Student: The target is an RNA polymerase sigma-70 factor of the Sigma-E family, from Actinomycetes.

Target sequence: MDAEFAAFVAAKQHGLLRYGMLLTGGDPHTAADLTQETFLRLGRRWRHVRDVEHQDAYARRTMTRLWWTRSKRDRREQLRAEPEDRAAKETGPDWESEVWAALQQLPPRQRAVLVLRYYEDCSEKEIAEVLACRPGTVKSQASRGMASLRRLMGVELTDGDVVGRSGDE

Starting minibinder: PTKEEVKRKVVDTINEAMLKYFAENDPSPDEALKKFLEIAAEALKEGSKLNPDLTEDELFETFIEGYFKMVGNFPDR

Tutor: All structures and binding outcomes here are computed predictions, not measurements.

Student: Is there any binding benefit from glutamate in place of the binder's Leu33?

Tutor: Yes, a large predicted benefit. Leucine, on the binder's second helix, simply rests against target Ser97. Glutamate keeps that contact and adds a hydrogen bond, so a polar side chain seems to suit this target loop better. This variant becomes the template for further substitutions.

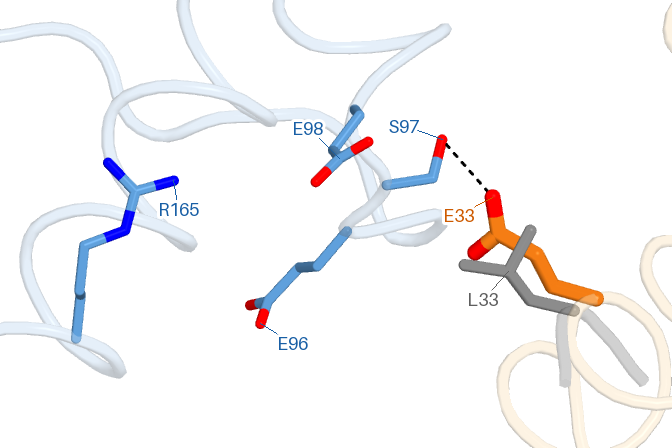
Glutamate (orange) in place of Leu33 (gray), with target Glu96, Ser97, Glu98 and Arg165 in blue. The close-ups each come from a single predicted structure, whose polar contacts are dashed; the text follows the consensus of the predictions, so the two can differ.

Student: True or false: leucine in place of Phe60 strengthens binding.

Tutor: False; predicted binding gets weaker. From the third helix, both side chains reach target Met146, Leu149, Arg150 and Met153, but the smaller leucine may fill this largely nonpolar patch less well. Binder Glu61 also loses its hydrogen bond to target Tyr118. Phe60 stays.

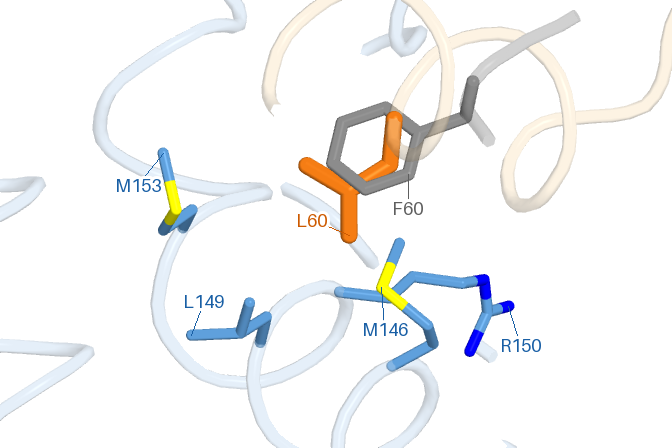
Leucine in place of Phe60, with target Met146, Leu149, Arg150 and Met153.

Student: Tighter or looser binding with methionine in place of Phe63?

Tutor: Neither, really, in the model. Phenylalanine on the third helix lies against target Val99 and Met153, whereas methionine only grazes Met153. That packing apparently contributes little, and the template is unchanged.

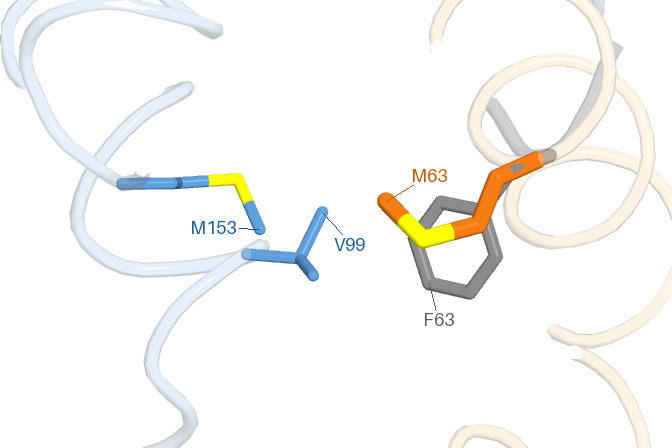
Methionine in place of Phe63, with target Val99 and Met153.

Student: Is binding diminished with aspartate in place of Phe60?

Tutor: Yes, greatly diminished in the prediction. Aspartate forms a salt bridge with target Arg150 and still meets Met146, but loses Leu149 and Met153. The charge pair probably cannot repay the loss of a large hydrophobic ring, so Phe60 is kept.

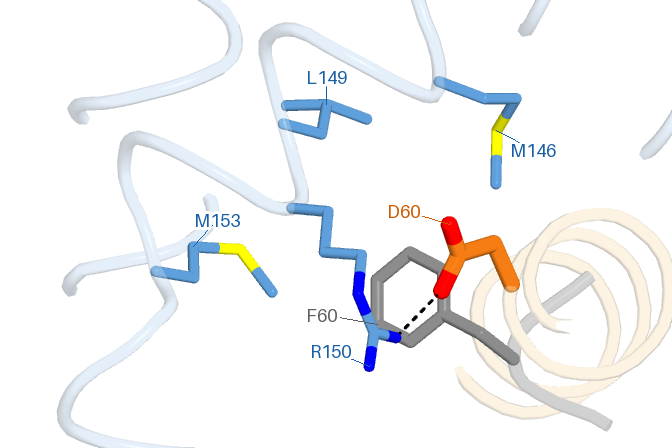
Aspartate in place of Phe60, with target Met146, Leu149, Arg150 and Met153.

Student: Does the variant with leucine in place of Phe68 bind more tightly than the template?

Tutor: No, it is predicted to bind about as tightly. This third-helix phenylalanine nestles among target Leu22, Leu103, Val115, Tyr118 and Tyr119, a patch that leucine only brushes. New contacts elsewhere, including those of binder Glu33 and Val71 with target Trp95, may compensate. The variant is not adopted.

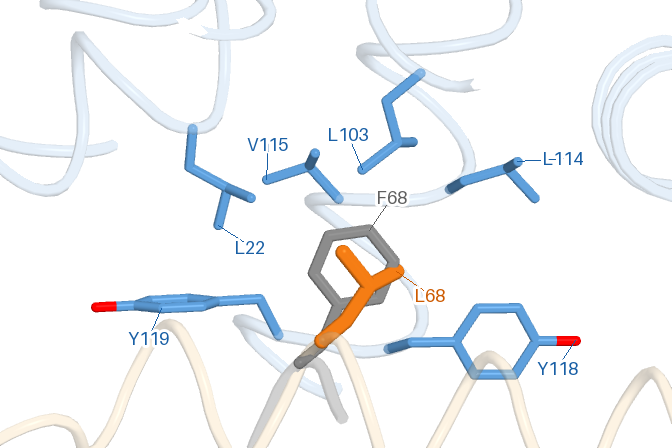
Leucine in place of Phe68, with target Leu22, Leu103, Tyr118 and Tyr119.

Student: Any benefit from arginine in place of Gly72?

Tutor: Yes, a predicted benefit. Glycine, on the third helix, hardly reaches target Tyr119. Arginine lies against it, hydrogen-bonds to its backbone and forms a salt bridge with target Asp121, so both length and positive charge probably help. Binder Tyr67 and Val71 also gain contacts with target Trp100 and Trp95, respectively. Arg72 joins the template.

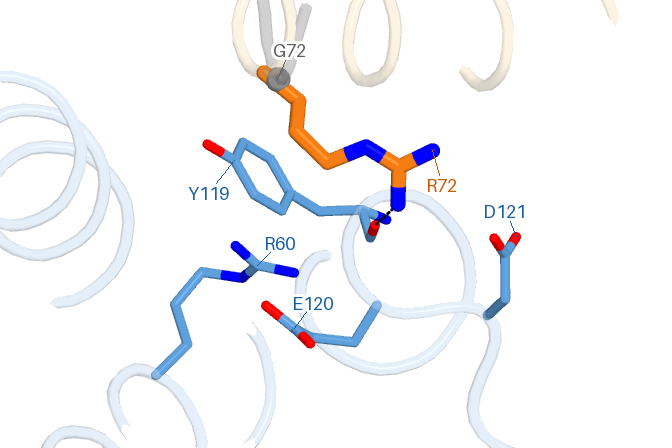
Arginine in place of Gly72, with target Arg60, Tyr119, Glu120 and Asp121.

Student: True or false: combining lysine in place of Asp30, glutamate in place of Asp57 and leucine in place of Phe68 strengthens binding.

Tutor: True, modelled binding improves. On the second helix, Asp30 has no lasting contact, while lysine skims target Asp94 and Glu96, whose negative charges may favor it. On the third, Glu57 keeps aspartate's salt bridge to target Arg150 and adds packing against it. Leu68 holds on to target Leu22, Tyr118 and Tyr119 but gives up Leu103 and Val115. No single substitution can take the credit, and all three enter the template.

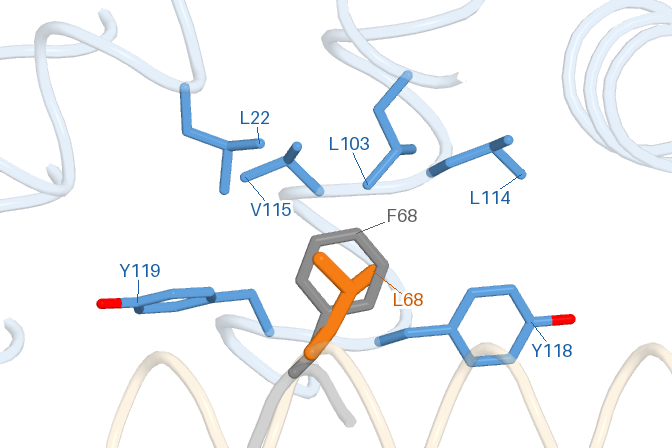
Leucine in place of Phe68, with target Leu22, Leu103, Val115, Tyr118 and Tyr119.

Student: Tighter or looser with methionine in place of Asp76?

Tutor: Looser, by prediction. This loop aspartate hydrogen-bonds to the backbone of target Lys12, His14 and Gly15. Methionine lacks the oxygens for that and settles against target Trp95 instead, while binder Val71 loses its hold on target Arg18. Those lost anchors probably explain the drop, and Asp76 stays.

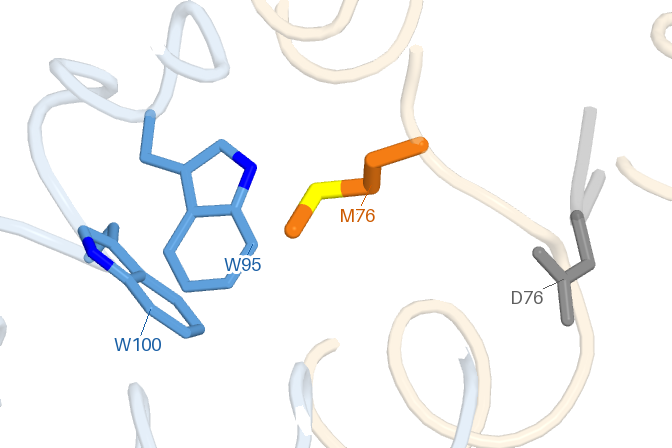
Methionine in place of Asp76, with target Trp95 and Trp100 and the old binder overlaid on the new pose.

Student: Is binding diminished with leucine in place of Glu33, phenylalanine in place of Tyr67 and asparagine in place of Asp76?

Tutor: Yes, computed binding is diminished. Leu33 gives up the hydrogen bonds to target Glu96 and Ser97. Phe67, on the third helix, lacks the hydroxyl that bonds to Ser97, and Asn76 only grazes target His14, Gly15 and Arg18. All three sites lose hydrogen bonds, so the blame cannot be apportioned. The template stands.

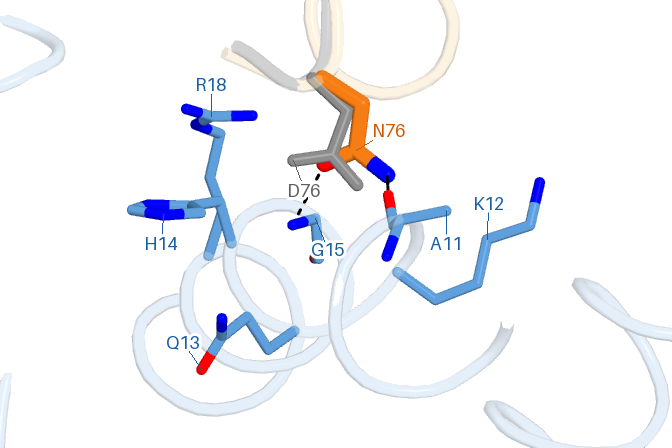
Asparagine in place of Asp76, with target Lys12, His14, Gly15 and Arg18.

Student: Does the variant with tyrosine in place of Pro29 bind more tightly than the template?

Tutor: No, about as tightly in the model. Proline on the second helix touches target Asp94 and Trp95. Tyrosine also reaches target Arg18 and Pro93, but the backbone of binder Val71 loses its hydrogen bond to Arg18. Gain and loss may cancel, and Pro29 remains.

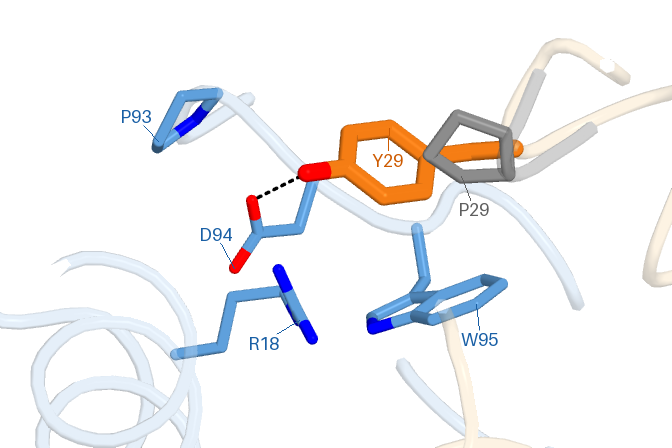
Tyrosine in place of Pro29, with target Arg18, Pro93, Asp94 and Trp95.

Student: Any benefit from serine in place of Pro29, serine in place of Leu37 and lysine in place of Glu38?

Tutor: None. This second-helix combination is a predicted liability. Ser29 loses proline's contacts, Ser37 gains a hydrogen bond to the backbone of target Met153, and position 38 stays out of contact. The binder shifts, and its Glu33 parts from target Trp95 and Glu96. A poorer grip on that loop may be responsible, though the individual effects are unresolved. None of the three is kept.

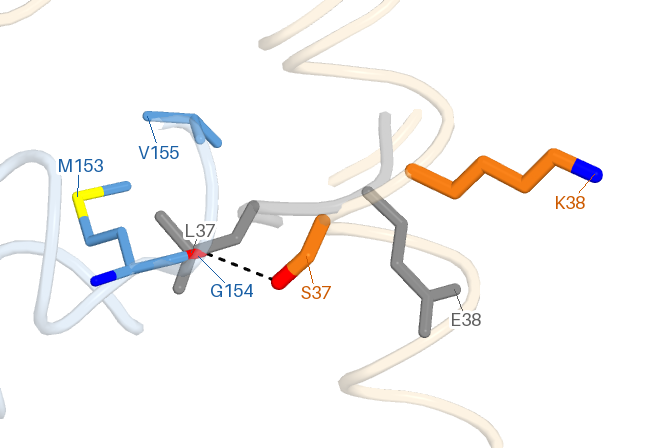
Serine in place of Leu37 and lysine in place of Glu38, with target Met153, Gly154 and Val155 and the old binder overlaid on the new pose.

Student: True or false: tyrosine in place of Ala41 strengthens binding.

Tutor: False; predicted binding is essentially unchanged. Neither side chain at this second-helix position engages the target consistently, so the ring seems to have nothing to grip. Ala41 stays.

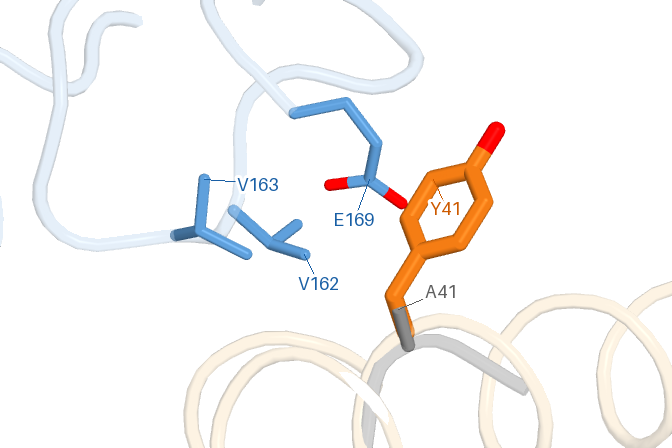
Tyrosine in place of Ala41, with target Val162, Val163 and Glu169.

Student: Tighter or looser with isoleucine in place of Tyr67?

Tutor: Much looser, the model predicts. Tyrosine hydrogen-bonds to target Ser97 and spans Val99, Trp100 and Leu103, while the shorter isoleucine retains only Val99. Binder Pro29, Phe63 and Val71 lose contacts too. Hydrophobicity alone appears insufficient without tyrosine's reach and hydroxyl, and Tyr67 is retained.

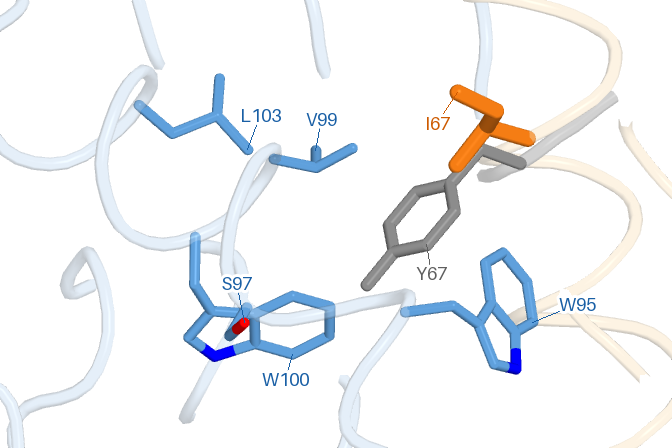
Isoleucine in place of Tyr67, with target Ser97, Val99, Trp100 and Leu103.

Student: Is binding diminished with glutamate in place of Arg72?

Tutor: Yes, predicted binding falls sharply. Glutamate still touches target Tyr119, and its backbone bonds to target Arg18, but the hydrogen bond to Tyr119 and the salt bridge to target Asp121 disappear. Although arginine sits near the target's like-charged Arg60, pairing with Asp121 seems to matter more. Arg72 stays.

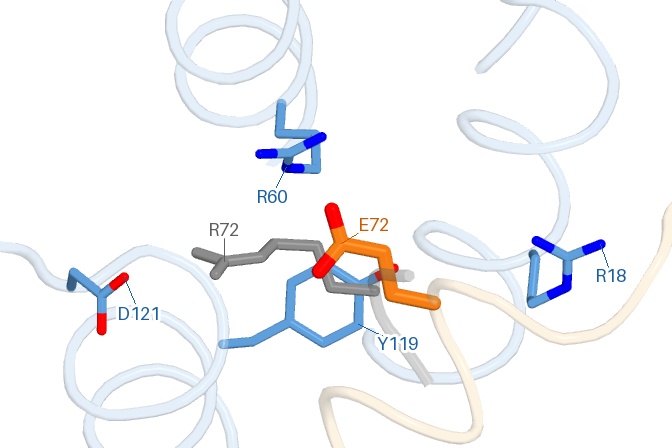
Glutamate in place of Arg72, with target Arg18, Arg60, Tyr119 and Asp121.

Student: Does the variant with tryptophan in place of Glu65 bind more tightly than the template?

Tutor: No, expected binding is about the same. Either third-helix side chain leans on target Tyr118. Tryptophan removes a negative charge near target Asp121, but binder Lys69 loses its hydrogen bond to Tyr118 and binder Asp76 its packing with target His14, perhaps offsetting the relief. Glu65 remains.

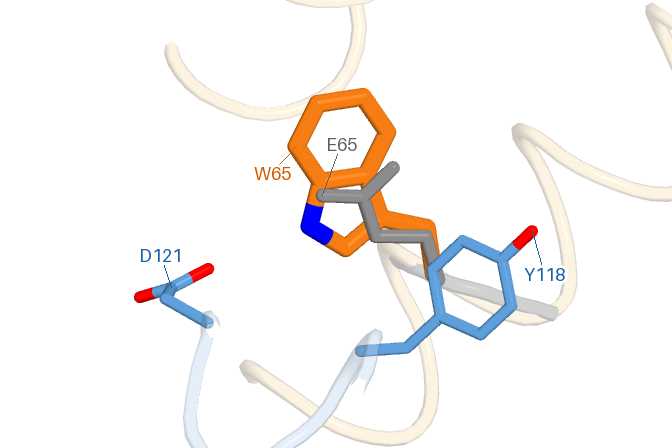
Tryptophan in place of Glu65, with target Tyr118 and Asp121.

Student: Any benefit from valine in place of Pro29, methionine in place of Glu65 and methionine in place of Leu68?

Tutor: None; together they weaken modelled binding. Val29 and Met65 keep their predecessors' packing partners, Met68 trades target Leu22 for Leu103, and binder Val71 loses target Trp100. These modest changes do not clearly explain the result. The template is unchanged.

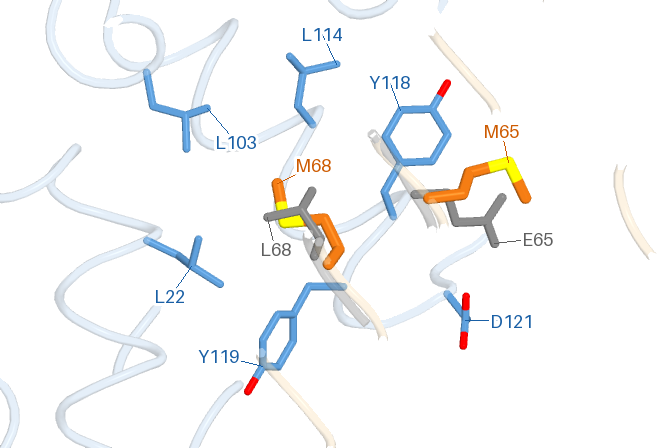
Methionines in place of Leu68 and Glu65, with target Leu22, Leu103, Tyr118, Tyr119 and Asp121.

Student: True or false: aspartate in place of Glu33 strengthens binding.

Tutor: False; computed binding hardly changes. Aspartate keeps the hydrogen bonds to the backbone of target Glu96 and Ser97 but loses the one to the Ser97 side chain, and binder Glu61 lets go of target Tyr118. Either acid appears able to hold the loop. Glu33 stays.

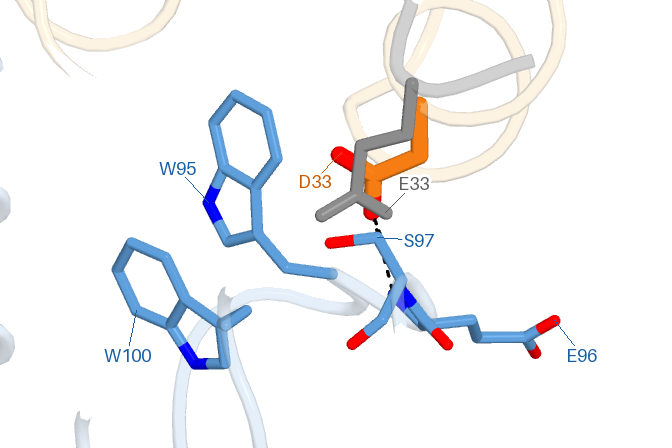
Aspartate in place of Glu33, with target Trp95, Glu96, Ser97 and Trp100.

Student: Which design comes out best overall?

Tutor: The template carrying Lys30, Glu33, Glu57, Leu68 and Arg72. It is predicted to bind far better than the starting design, with a confidently modelled interface.

Its sequence: PTKEEVKRKVVDTINEAMLKYFAENDPSPKEAEKKFLEIAAEALKEGSKLNPDLTEEELFETFIEGYLKMVRNFPDR

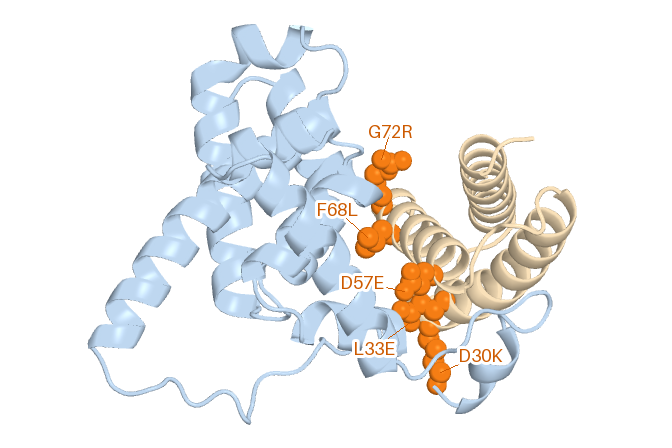
The final complex, with the target pale blue, the binder pale orange and side chains that differ from the start as orange spheres.

Student: So what does this target want from a binder?

Tutor: The predictions favor two aromatic anchors on the third helix: phenylalanine at 60, against target Met146, Leu149 and Met153, and tyrosine at 67, linking target Ser97 with Val99, Trp100 and Leu103. Position 68 accepts leucine or phenylalanine against target Tyr118 and Tyr119.

Around that core, they favor well-placed charged groups: glutamate or aspartate at 33 for the target loop around Ser97, arginine at 72 for target Tyr119 and Asp121, and aspartate at 76 for the target backbone around His14. Lys30 and Glu57 complement nearby target charges, though they are supported only in combination with each other and Leu68.

The predictions disfavor a smaller or acidic residue at 60, isoleucine at 67, a negative charge at 72, and nonpolar replacements for the acids at 33 and 76. Adding a large aromatic side chain at 29, 41 or 65 brings no expected gain.